The target is a bacterial VOC family protein.

Target sequence: MAVKPIPEGYPQVSPYLIVPDVPRLIDFLTQAFGATEIQRHEDSAGAVAHAEVRIGDSVIMMGGTTDQWPPFPGAVYVYVEDVDAAYRRALETGATSLNEPADQFYGDRCAGVKDTNGNMWFIGTRIEDLSKEEMARRNKVEMEKRAQAAAKAAPPAT

Starting minibinder sequence: SEREKYRKALEVLEEALKAAEEAEEDEVRKIAEKAIKSLEKTLGPDSRIYKQFKKNVERYGLNDKFLLKNILKNFIVEVKRRLR

Predicted structure:
Amino acid sequence: MAVKPIPEGYPQVSPYLIVPDVPRLIDFLTQAFGATEIQRHEDSAGAVAHAEVRIGDSVIMMGGTTDQWPPFPGAVYVYVEDVDAAYRRALETGATSLNEPADQFYGDRCAGVKDTNGNMWFIGTRIEDLSKEEMARRNKVEMEKRAQAAAKAAPPAT
Amino acid sequence: SEREKYRKALEVLEEALKAAEEAEEDEVRKIAEKAIKSLEKTLGPDSRIYKQFKKNVERYGLNDKFLLKNILKNFIVEVKRRLR
């Protein structure tokens, strides 16, 4: 069989996260999102130098920090079937809350957490399919609300 | 054949997922252990997919319905990609 340039089982694009604690990241992804380990490569000292996990049809790759590869925190949006459950599981593994689950104007119920390696995870469940027209209308209303809130918070002119 | 092994593996995983979806928490271990045994018979003990499945289930999926279900879903996707 000829070599396949895009290996079977891999998407064309995968995030690569550089973190100080690869085993801790694997555990977080497994517990919060049900990720499954594809590959783990240890160096001669037994530290995990590279790993890959699968979440659904997606792959997240990761490597340990070194002097040459400093930590580079990422931000990832993950769609899940139940954002409330995923959020609770994330906190149970030691992640900290950025935002509690809440319904957003764009049709997702969304939460945010920061893992112990410093990456941000936005977790969403699509709860409403919106037409382009309804999305545009809601976006306009939301921007007006934010503009009004910002005006109220601004200090008075002197 | 290799494709026939993957078709049978898909059936094993899909059956296990249906069982896990309907299971009480105290049934999860039995479903997980049966899935490991069935996949070994289908793919063989030296199969990379089998070894990865066994490792994930034993570490995470024996006592947790959510994790077992997600492991099964992820490996169903993996096997389906091999059949395309």
């Amino acid at each position: 069989m000829a070599v396949k340039p895009i290996p079977e089982g891999y998407p064309q694009v995968s995030p690569y996260l550089i973190v100080p604690d690869v085993p801790r990241l694997i555990d977080f992804l497994t517990q919060a999102f049900g990720a499954t380990e594809i590959q783990r490569h240890e160096d001669s000292a037994g530290a995990v130098a590279h790993a890959e996990v699968r979440i659904g049809d997606s792959v997240i790759m990761m490597g340990g920090t070194t002097d040459q590869w400093p930590p580079f925190p990422g931000a990832v949006y993950v769609y899940v079937e139940d954002v409330d459950a995923a959020y609770r599981r994330a906190l149970e593994t030691g992640a900290t809350s950025l935002n509690e689950p809440a319904d957003q104007f764009y049709g997702d119920r969304c939460a945010g957490v920061k893992d112990t390696n410093g990456n941000m995870w936005f977790i969403g469940t699509r709860i409403e399919d919106l037409s382009k027209e309804e999305m545009a209308r809601r976006n306009k209303v939301e921007m007006e609300k934010r503009a009004q809130a910002a005006a109220k918070a601004a200090p008075p002119a002197t | 054949s290799e494709r026939e092994k993957y078709r049978k593996a898909l059936e094993v995983l899909e059956e296990a997922l249906k069982a896990a979806e309907e299971a009480e928490e105290d049934e999860v271990r039995k479903i997980a252990e049966k899935a490991i045994k069935s996949l070994e018979k289908t793919l063989g003990p030296d199969s990379r997919i089998y070894k990865q499945f066994k490792k994930n289930v034993e570490r995470y999926g024996l006592n947790d319905k959510f994790l077992l279900k997600n492991i099964l879903k992820n490996f169903i996707v993996e096997v389906k990609r091999r059949l395309r």

None of these binders has been made or assayed, so every structure and binding effect described here is a computed prediction.

## Round 1

Problem: What does Phe75Tyr+Val77Ala+Glu78Phe do in the binder's fourth helix?

Solution: The predicted effect is negative relative to the starting design. Neither sequence is placed reliably on the target, so contacts cannot explain the difference. The starting design remains the template, the best design so far and the basis for the next round.

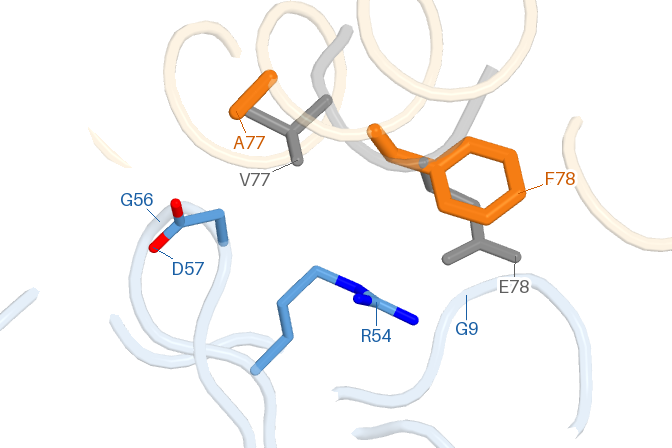
Glu78Phe and Val77Ala are shown with target Gly9, Arg54, Gly56 and Asp57, with old side chains in gray, new ones in orange and target residues in blue. In every panel, a dashed line is a polar contact in that particular model; some don't hold up in repeat predictions, and the text doesn't count them.

## Round 2

Problem: How does Phe66Gly+Leu67Met+Glu78Lys fare in the same helix?

Solution: Its predicted effect is negative, and the template stays. The set removes an aromatic ring, introduces a glycine that may loosen the helix and reverses a charge. With the binding mode still uncertain, none of these can be singled out.

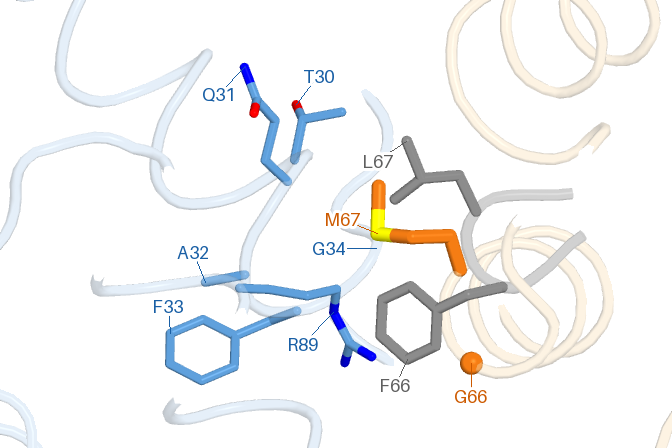
Leu67Met and Phe66Gly appear with target Thr30, Phe33, Gly34 and Arg89.

## Round 3

Problem: What follows from Asn74Ile+Glu78Ser+Arg81Asn, along one face of that helix?

Solution: A negative effect is predicted, so the set is dropped. Two charges and the amide at position 74 disappear, but there is no dependable model of the complex in which to trace the consequences.

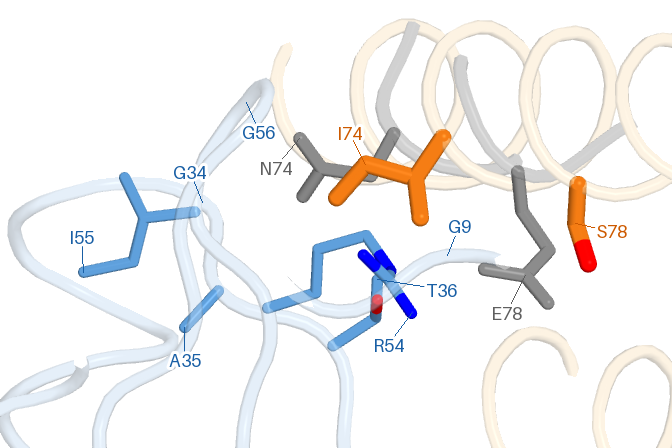
Asn74Ile and Glu78Ser are drawn with target Gly34, Thr36, Arg54 and Gly56.

## Round 4

Problem: How does the binder respond to Phe66Leu+Asn74Ala+Glu78Arg?

Solution: The predicted effect is again negative, with the binder's placement unresolved and the template unchanged. Every set so far replaces binder Glu78. This suggests that the acid is useful, although it has never been changed alone.

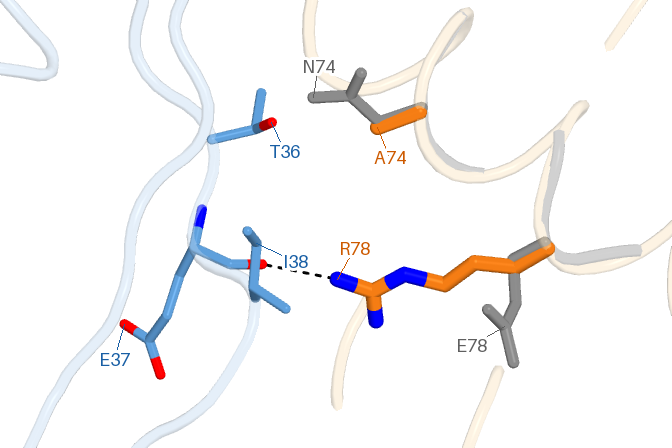
Asn74Ala and Glu78Arg are shown with target Thr36, Glu37 and Ile38, the old binder laid onto the new pose.

## Round 5

Problem: What happens with Tyr60Lys+Val77Ile+Arg81His, spanning the third and fourth helices?

Solution: The predicted effect is neutral, and the set is not kept. Neither design docks convincingly, so the tie says little about what these positions would need in a settled interface.

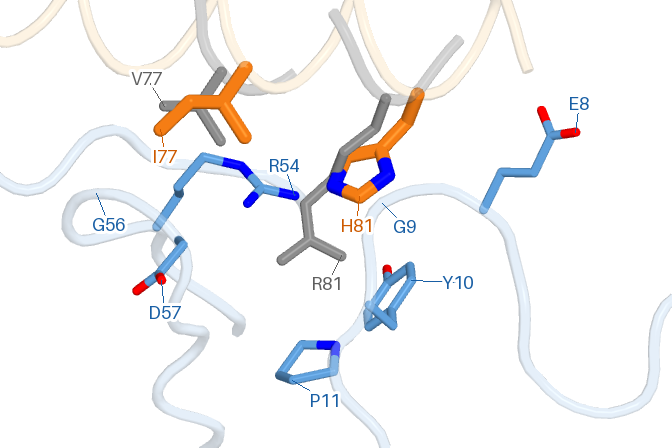
Arg81His and Val77Ile appear with target Gly9, Tyr10, Arg54 and Asp57.

## Round 6

Problem: What does Leu67Val do on its own in the fourth helix?

Solution: Essentially no change is predicted. A shorter, branched hydrophobic side chain leaves the binding mode as uncertain as before, and the template keeps its leucine.

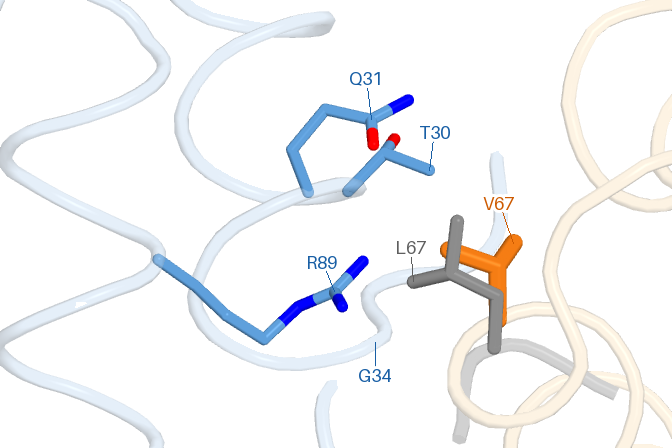
Leu67Val is shown with target Thr30, Gln31, Gly34 and Arg89.

## Round 7

Problem: What comes of the neighboring substitution Phe66Trp?

Solution: The predicted effect is positive, and this becomes the template. The binder now has a credible position, with Trp66 lying against target Phe33, Gly34 and Arg89, where two helices and a loop come together. The broad indole probably covers this patch more fully than phenylalanine can. Glycine leaves backbone exposed for a flat ring to rest on, and arginine is a common partner for aromatic rings.

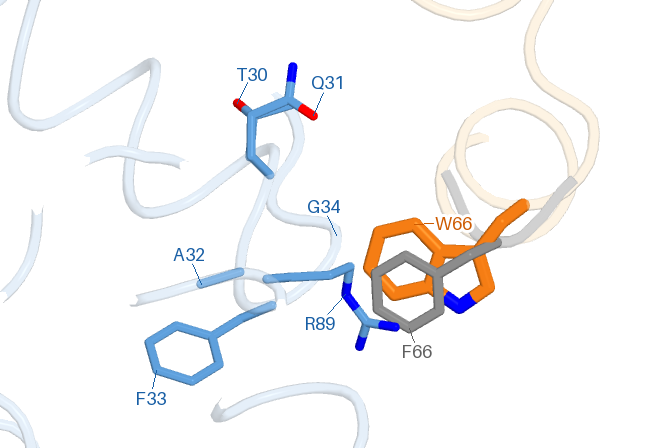
Phe66Trp is drawn with target Phe33, Gly34 and Arg89.

## Round 8

Problem: How does Arg59Leu+Ile71Val+Arg81Met fare across the third and fourth helices?

Solution: The predicted effect is negative, and the set is discarded. In the template, binder Arg59 forms a salt bridge with target Glu37, though it also lies near the like-charged Arg40. Binder Ile71 touches target Thr36, while binder Arg81 rests on target Gly9 and hydrogen-bonds to the backbone of Asp57. The variant no longer docks reliably, and any of the three substitutions could contribute.

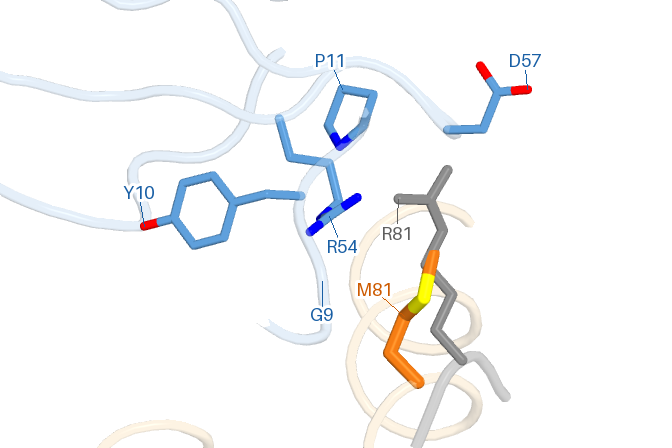
Arg81Met appears with target Gly9, Tyr10, Arg54 and Asp57.

## Round 9

Problem: What happens when Arg81Met comes with different partners, as Tyr6Leu+Gln52Asn+Arg81Met?

Solution: Here the predicted effect is positive, and all three enter the template. Binder Met81 lies against target loop residues Gly9 and Tyr10. It gives up arginine's backbone hydrogen bond but removes a positive charge near target Arg54, plausibly easing repulsion. Binder Glu78 now rests against that arginine without its former salt bridge.

Binder Asn52 keeps glutamine's hydrogen bond to the backbone of target Ile38 with less packing, and position 6 has no lasting target contact before or after. The credit cannot be divided, but methionine at 81 is evidently tolerated, which casts suspicion on its partners in round 8.

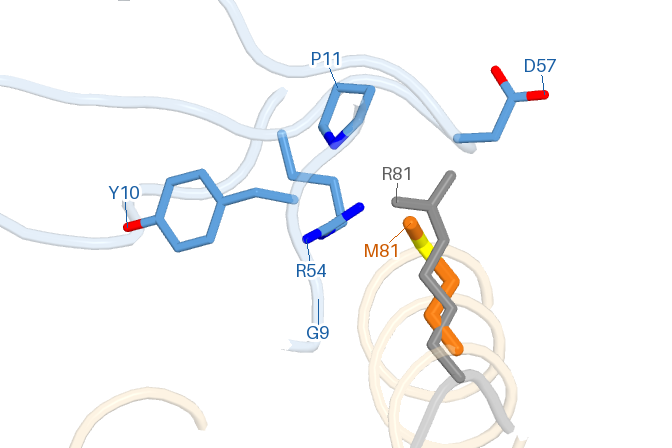
Arg81Met is shown with target Gly9, Tyr10, Pro11, Arg54 and Asp57.

## Round 10

Problem: What does Arg48Tyr do in the third helix?

Solution: Its predicted effect is neutral, so it is left out. Binder Arg48 hydrogen-bonds to target Gln39, whereas tyrosine bonds to the backbone of Ile38. Elsewhere, binder Glu78 regains its salt bridge, Trp66 reaches target Gln31 and Met81 loses target Tyr10. These exchanges appear to balance.

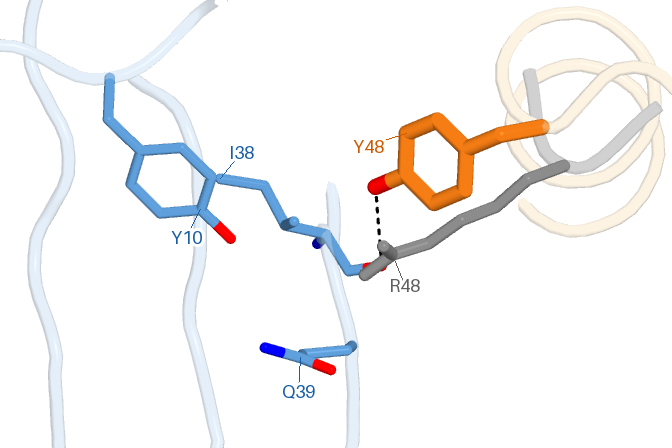
Arg48Tyr is drawn with target Tyr10, Ile38 and Gln39.

## Round 11

Problem: How does the fourth helix respond to Phe75His+Arg82Asn?

Solution: A negative effect is predicted, and the template stands. Binder Phe75 sits against target Thr36, but histidine holds no consistent contact. Binder Arg82 lies along target Glu8, which the shorter asparagine only grazes, and binder Met81 loses target Tyr10. Thinner packing may explain the decline, though neither substitution is isolated.

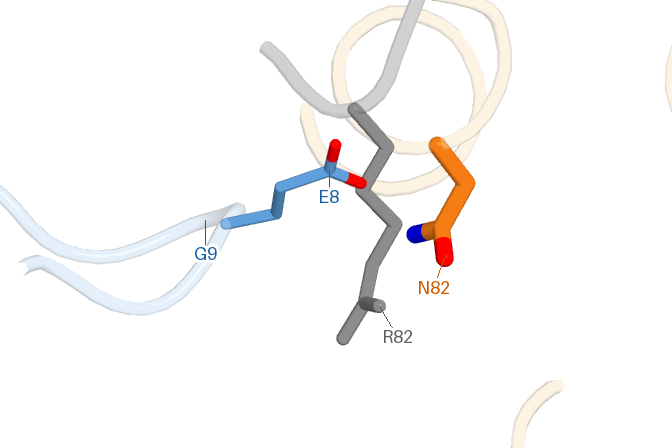
Arg82Asn appears with target Glu8 and Gly9.

## Round 12

Problem: What follows from Asp64Trp, in the loop before the fourth helix?

Solution: The predicted effect is negative, so aspartate stays. Binder Asp64 forms a salt bridge with target Arg89, while tryptophan finds no stable partner. The likely cost is a charge pair lost with no packing in return.

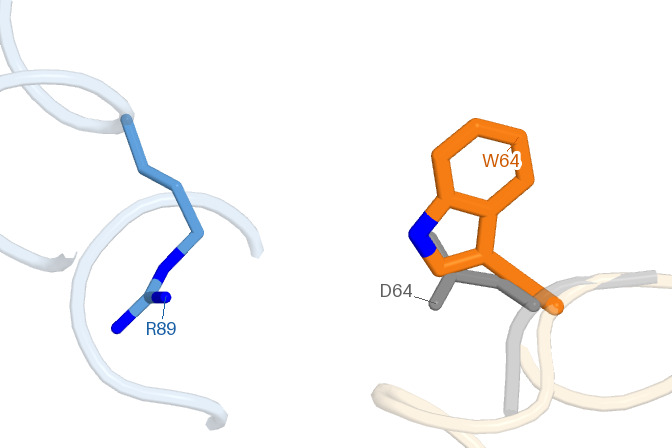
Asp64Trp is shown with target Arg89.

## Round 13

Problem: What does Asn70Gln do, one helical turn beyond binder Trp66?

Solution: The effect is predicted to be positive, and Gln70 joins the template. Both amides rest on target Gly34, and binder Lys73 loses its salt bridge with target Glu81, so the contacts do not explain the gain. Glutamine generally suits helices better than asparagine, which may help.

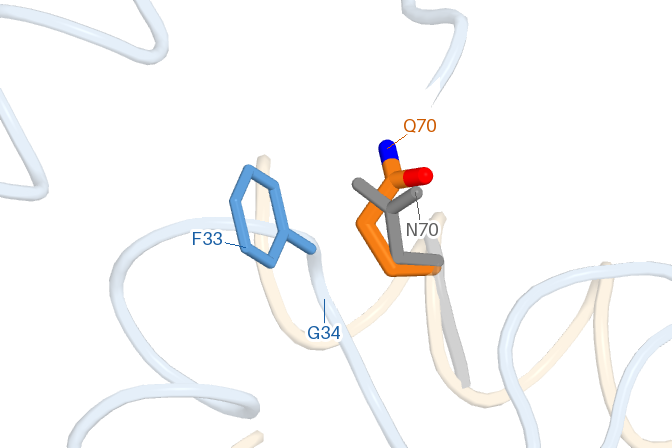
Asn70Gln is drawn with target Phe33 and Gly34.

## Round 14

Problem: How does Lys73Tyr+Phe75Arg fare in the fourth helix?

Solution: The predicted effect is neutral, and the pair is not adopted. Binder position 73 swaps a glancing contact with target Glu81 for one with Gly56, and position 75 lets go of target Thr36. Among other shifts, binder Lys55 loses its salt bridge with target Glu37, while Asn52 gains a bond to that residue's backbone and Met81 reaches target Asp57. The Phe75 contact therefore seems replaceable, which cautions against blaming it alone for round 11.

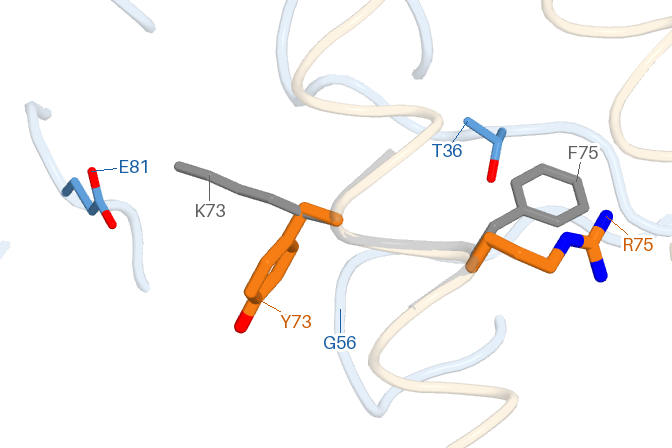
Lys73Tyr and Phe75Arg appear with target Thr36, Gly56 and Glu81.

## Round 15

Problem: What comes of Val28Ala in the second helix?

Solution: No appreciable effect is predicted, and the template is unchanged. Neither side chain engages the target consistently, and the binder appears to tolerate the smaller one.

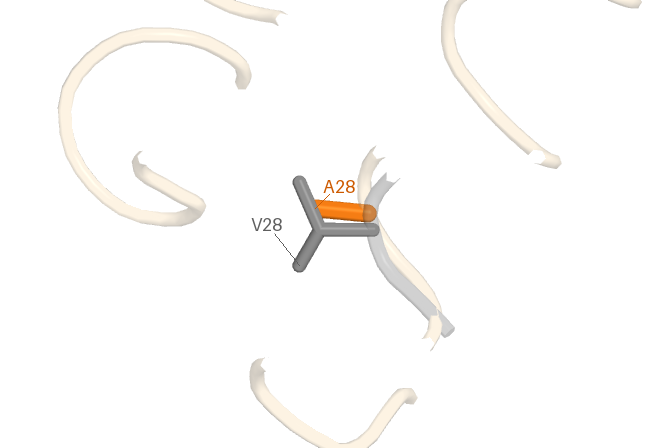
Val28Ala is shown with no target residue close enough to draw.

## Round 16

Problem: What happens with Leu13Ala+Lys55Phe, in the first and third helices?

Solution: The predicted effect is strongly positive, and both are carried forward. Binder Lys55 forms a salt bridge with Glu37 on the target's strand, whereas phenylalanine lies against that residue. Removing the lysine also takes a positive charge away from the neighborhood of target Arg40. Binder Asn52 gains packing with target Ile38, Met81 reaches target Asp57 and Glu78 recovers its salt bridge with target Arg54, although binder Asn74 loses packing with target Thr36.

An exposed salt bridge can be worth less than a well-seated ring, making Phe55 the more obvious explanation. Position 13 stays clear of the target, but Ala13 could act through the binder's fold, and the two are not tested separately.

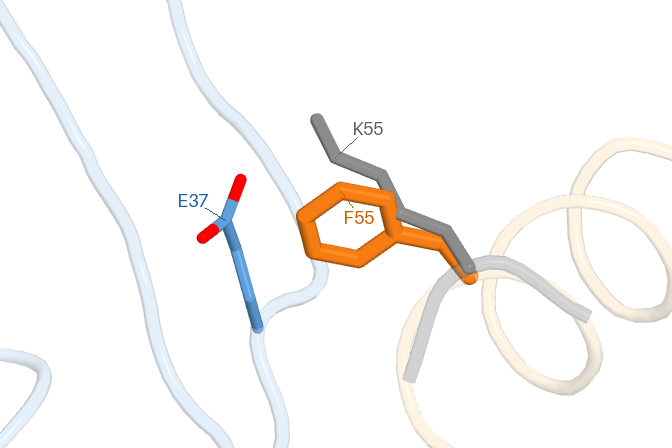
Lys55Phe is drawn with target Glu37.

## Round 17

Problem: What does Trp66Tyr do at the start of the fourth helix?

Solution: A large negative effect is predicted, so tryptophan stays. Binder Tyr66 still touches target Arg89 and adds a hydrogen bond to the backbone of Ala32, but it loses Phe33 and Gly34. A salt bridge from binder Asp64 to target Arg89 and a contact from binder Leu67 to target Gln31 do not compensate. Together with round 7, this suggests that the patch needs the breadth of a fused ring.

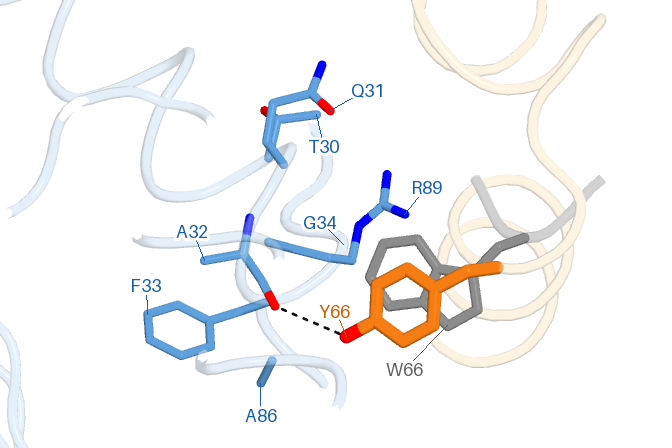
Trp66Tyr appears with target Ala32, Phe33, Gly34 and Arg89.

## Round 18

Problem: How does Asn52His+Phe55Tyr+Arg82Leu fare across the third and fourth helices?

Solution: The predicted effect is negative, and the template is retained. Binder His52 preserves both the backbone bond and the packing at target Ile38, and Leu82 still touches target Glu8. Binder Tyr55 keeps its packing on target Glu37 and even adds a hydrogen bond to it. These contacts leave the decline unexplained, though losing the positive Arg82 beside an acidic residue is a possibility shared with round 11.

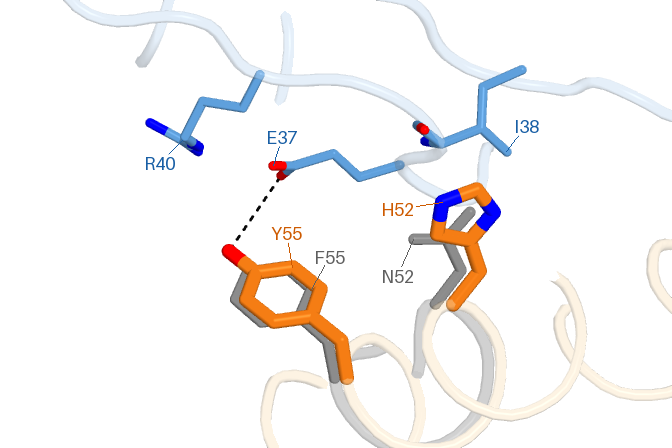
Asn52His and Phe55Tyr are shown with target Glu37, Ile38 and Arg40.

## The final design

The best design is the template from round 16, which carries Tyr6Leu+Leu13Ala+Gln52Asn+Lys55Phe+Phe66Trp+Asn70Gln+Arg81Met. It has a confidently modelled interface and is predicted to bind far better than the starting design.

Final sequence: SEREKLRKALEVAEEALKAAEEAEEDEVRKIAEKAIKSLEKTLGPDSRIYKNFKFNVERYGLNDKWLLKQILKNFIVEVKMRLR

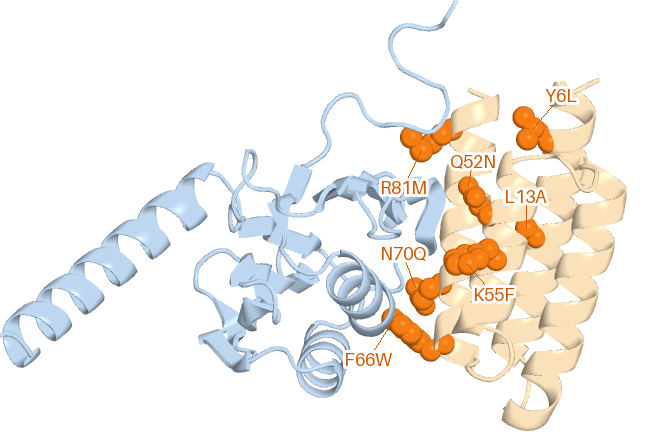
The whole final complex shows the target in pale blue, the binder in pale orange and the side chains that differ from the start as orange spheres.

## What the target wants

The predictions most clearly favor tryptophan at binder position 66, covering target Phe33, Gly34 and Arg89. Glutamine is preferred to asparagine at position 70, also over target Gly34. Nearby, binder Tyr60 and Leu67 rest on target Thr30.

Along the target strand from Thr36 to Ile38, the favored design combines backbone hydrogen bonds from binder Asn52 and Asn56 with nonpolar packing from Phe55 and Ile71. Binder Asn74 hydrogen-bonds to target Thr36 and the backbones of Gly34, Arg54 and Gly56, suggesting a need for a compact polar side chain there.

Further along the fourth helix, it pairs binder Glu78 with target Arg54 and binder Lys73 with target Glu81, though the latter bridge comes and goes. Binder Val77 and Met81 supply uncharged packing against the target loops at Gly56, Asp57 and Gly9, and binder Arg82 lies along target Glu8. These preferences and those along the strand rest on modelled contacts and grouped substitutions, so they are less certain.

The predictions argue against a smaller ring at binder position 66 or tryptophan in place of Asp64, and more tentatively against replacing Glu78 or Arg82. They also discourage choosing a substitution merely because it adds a hydrogen bond, especially at the expense of broad packing.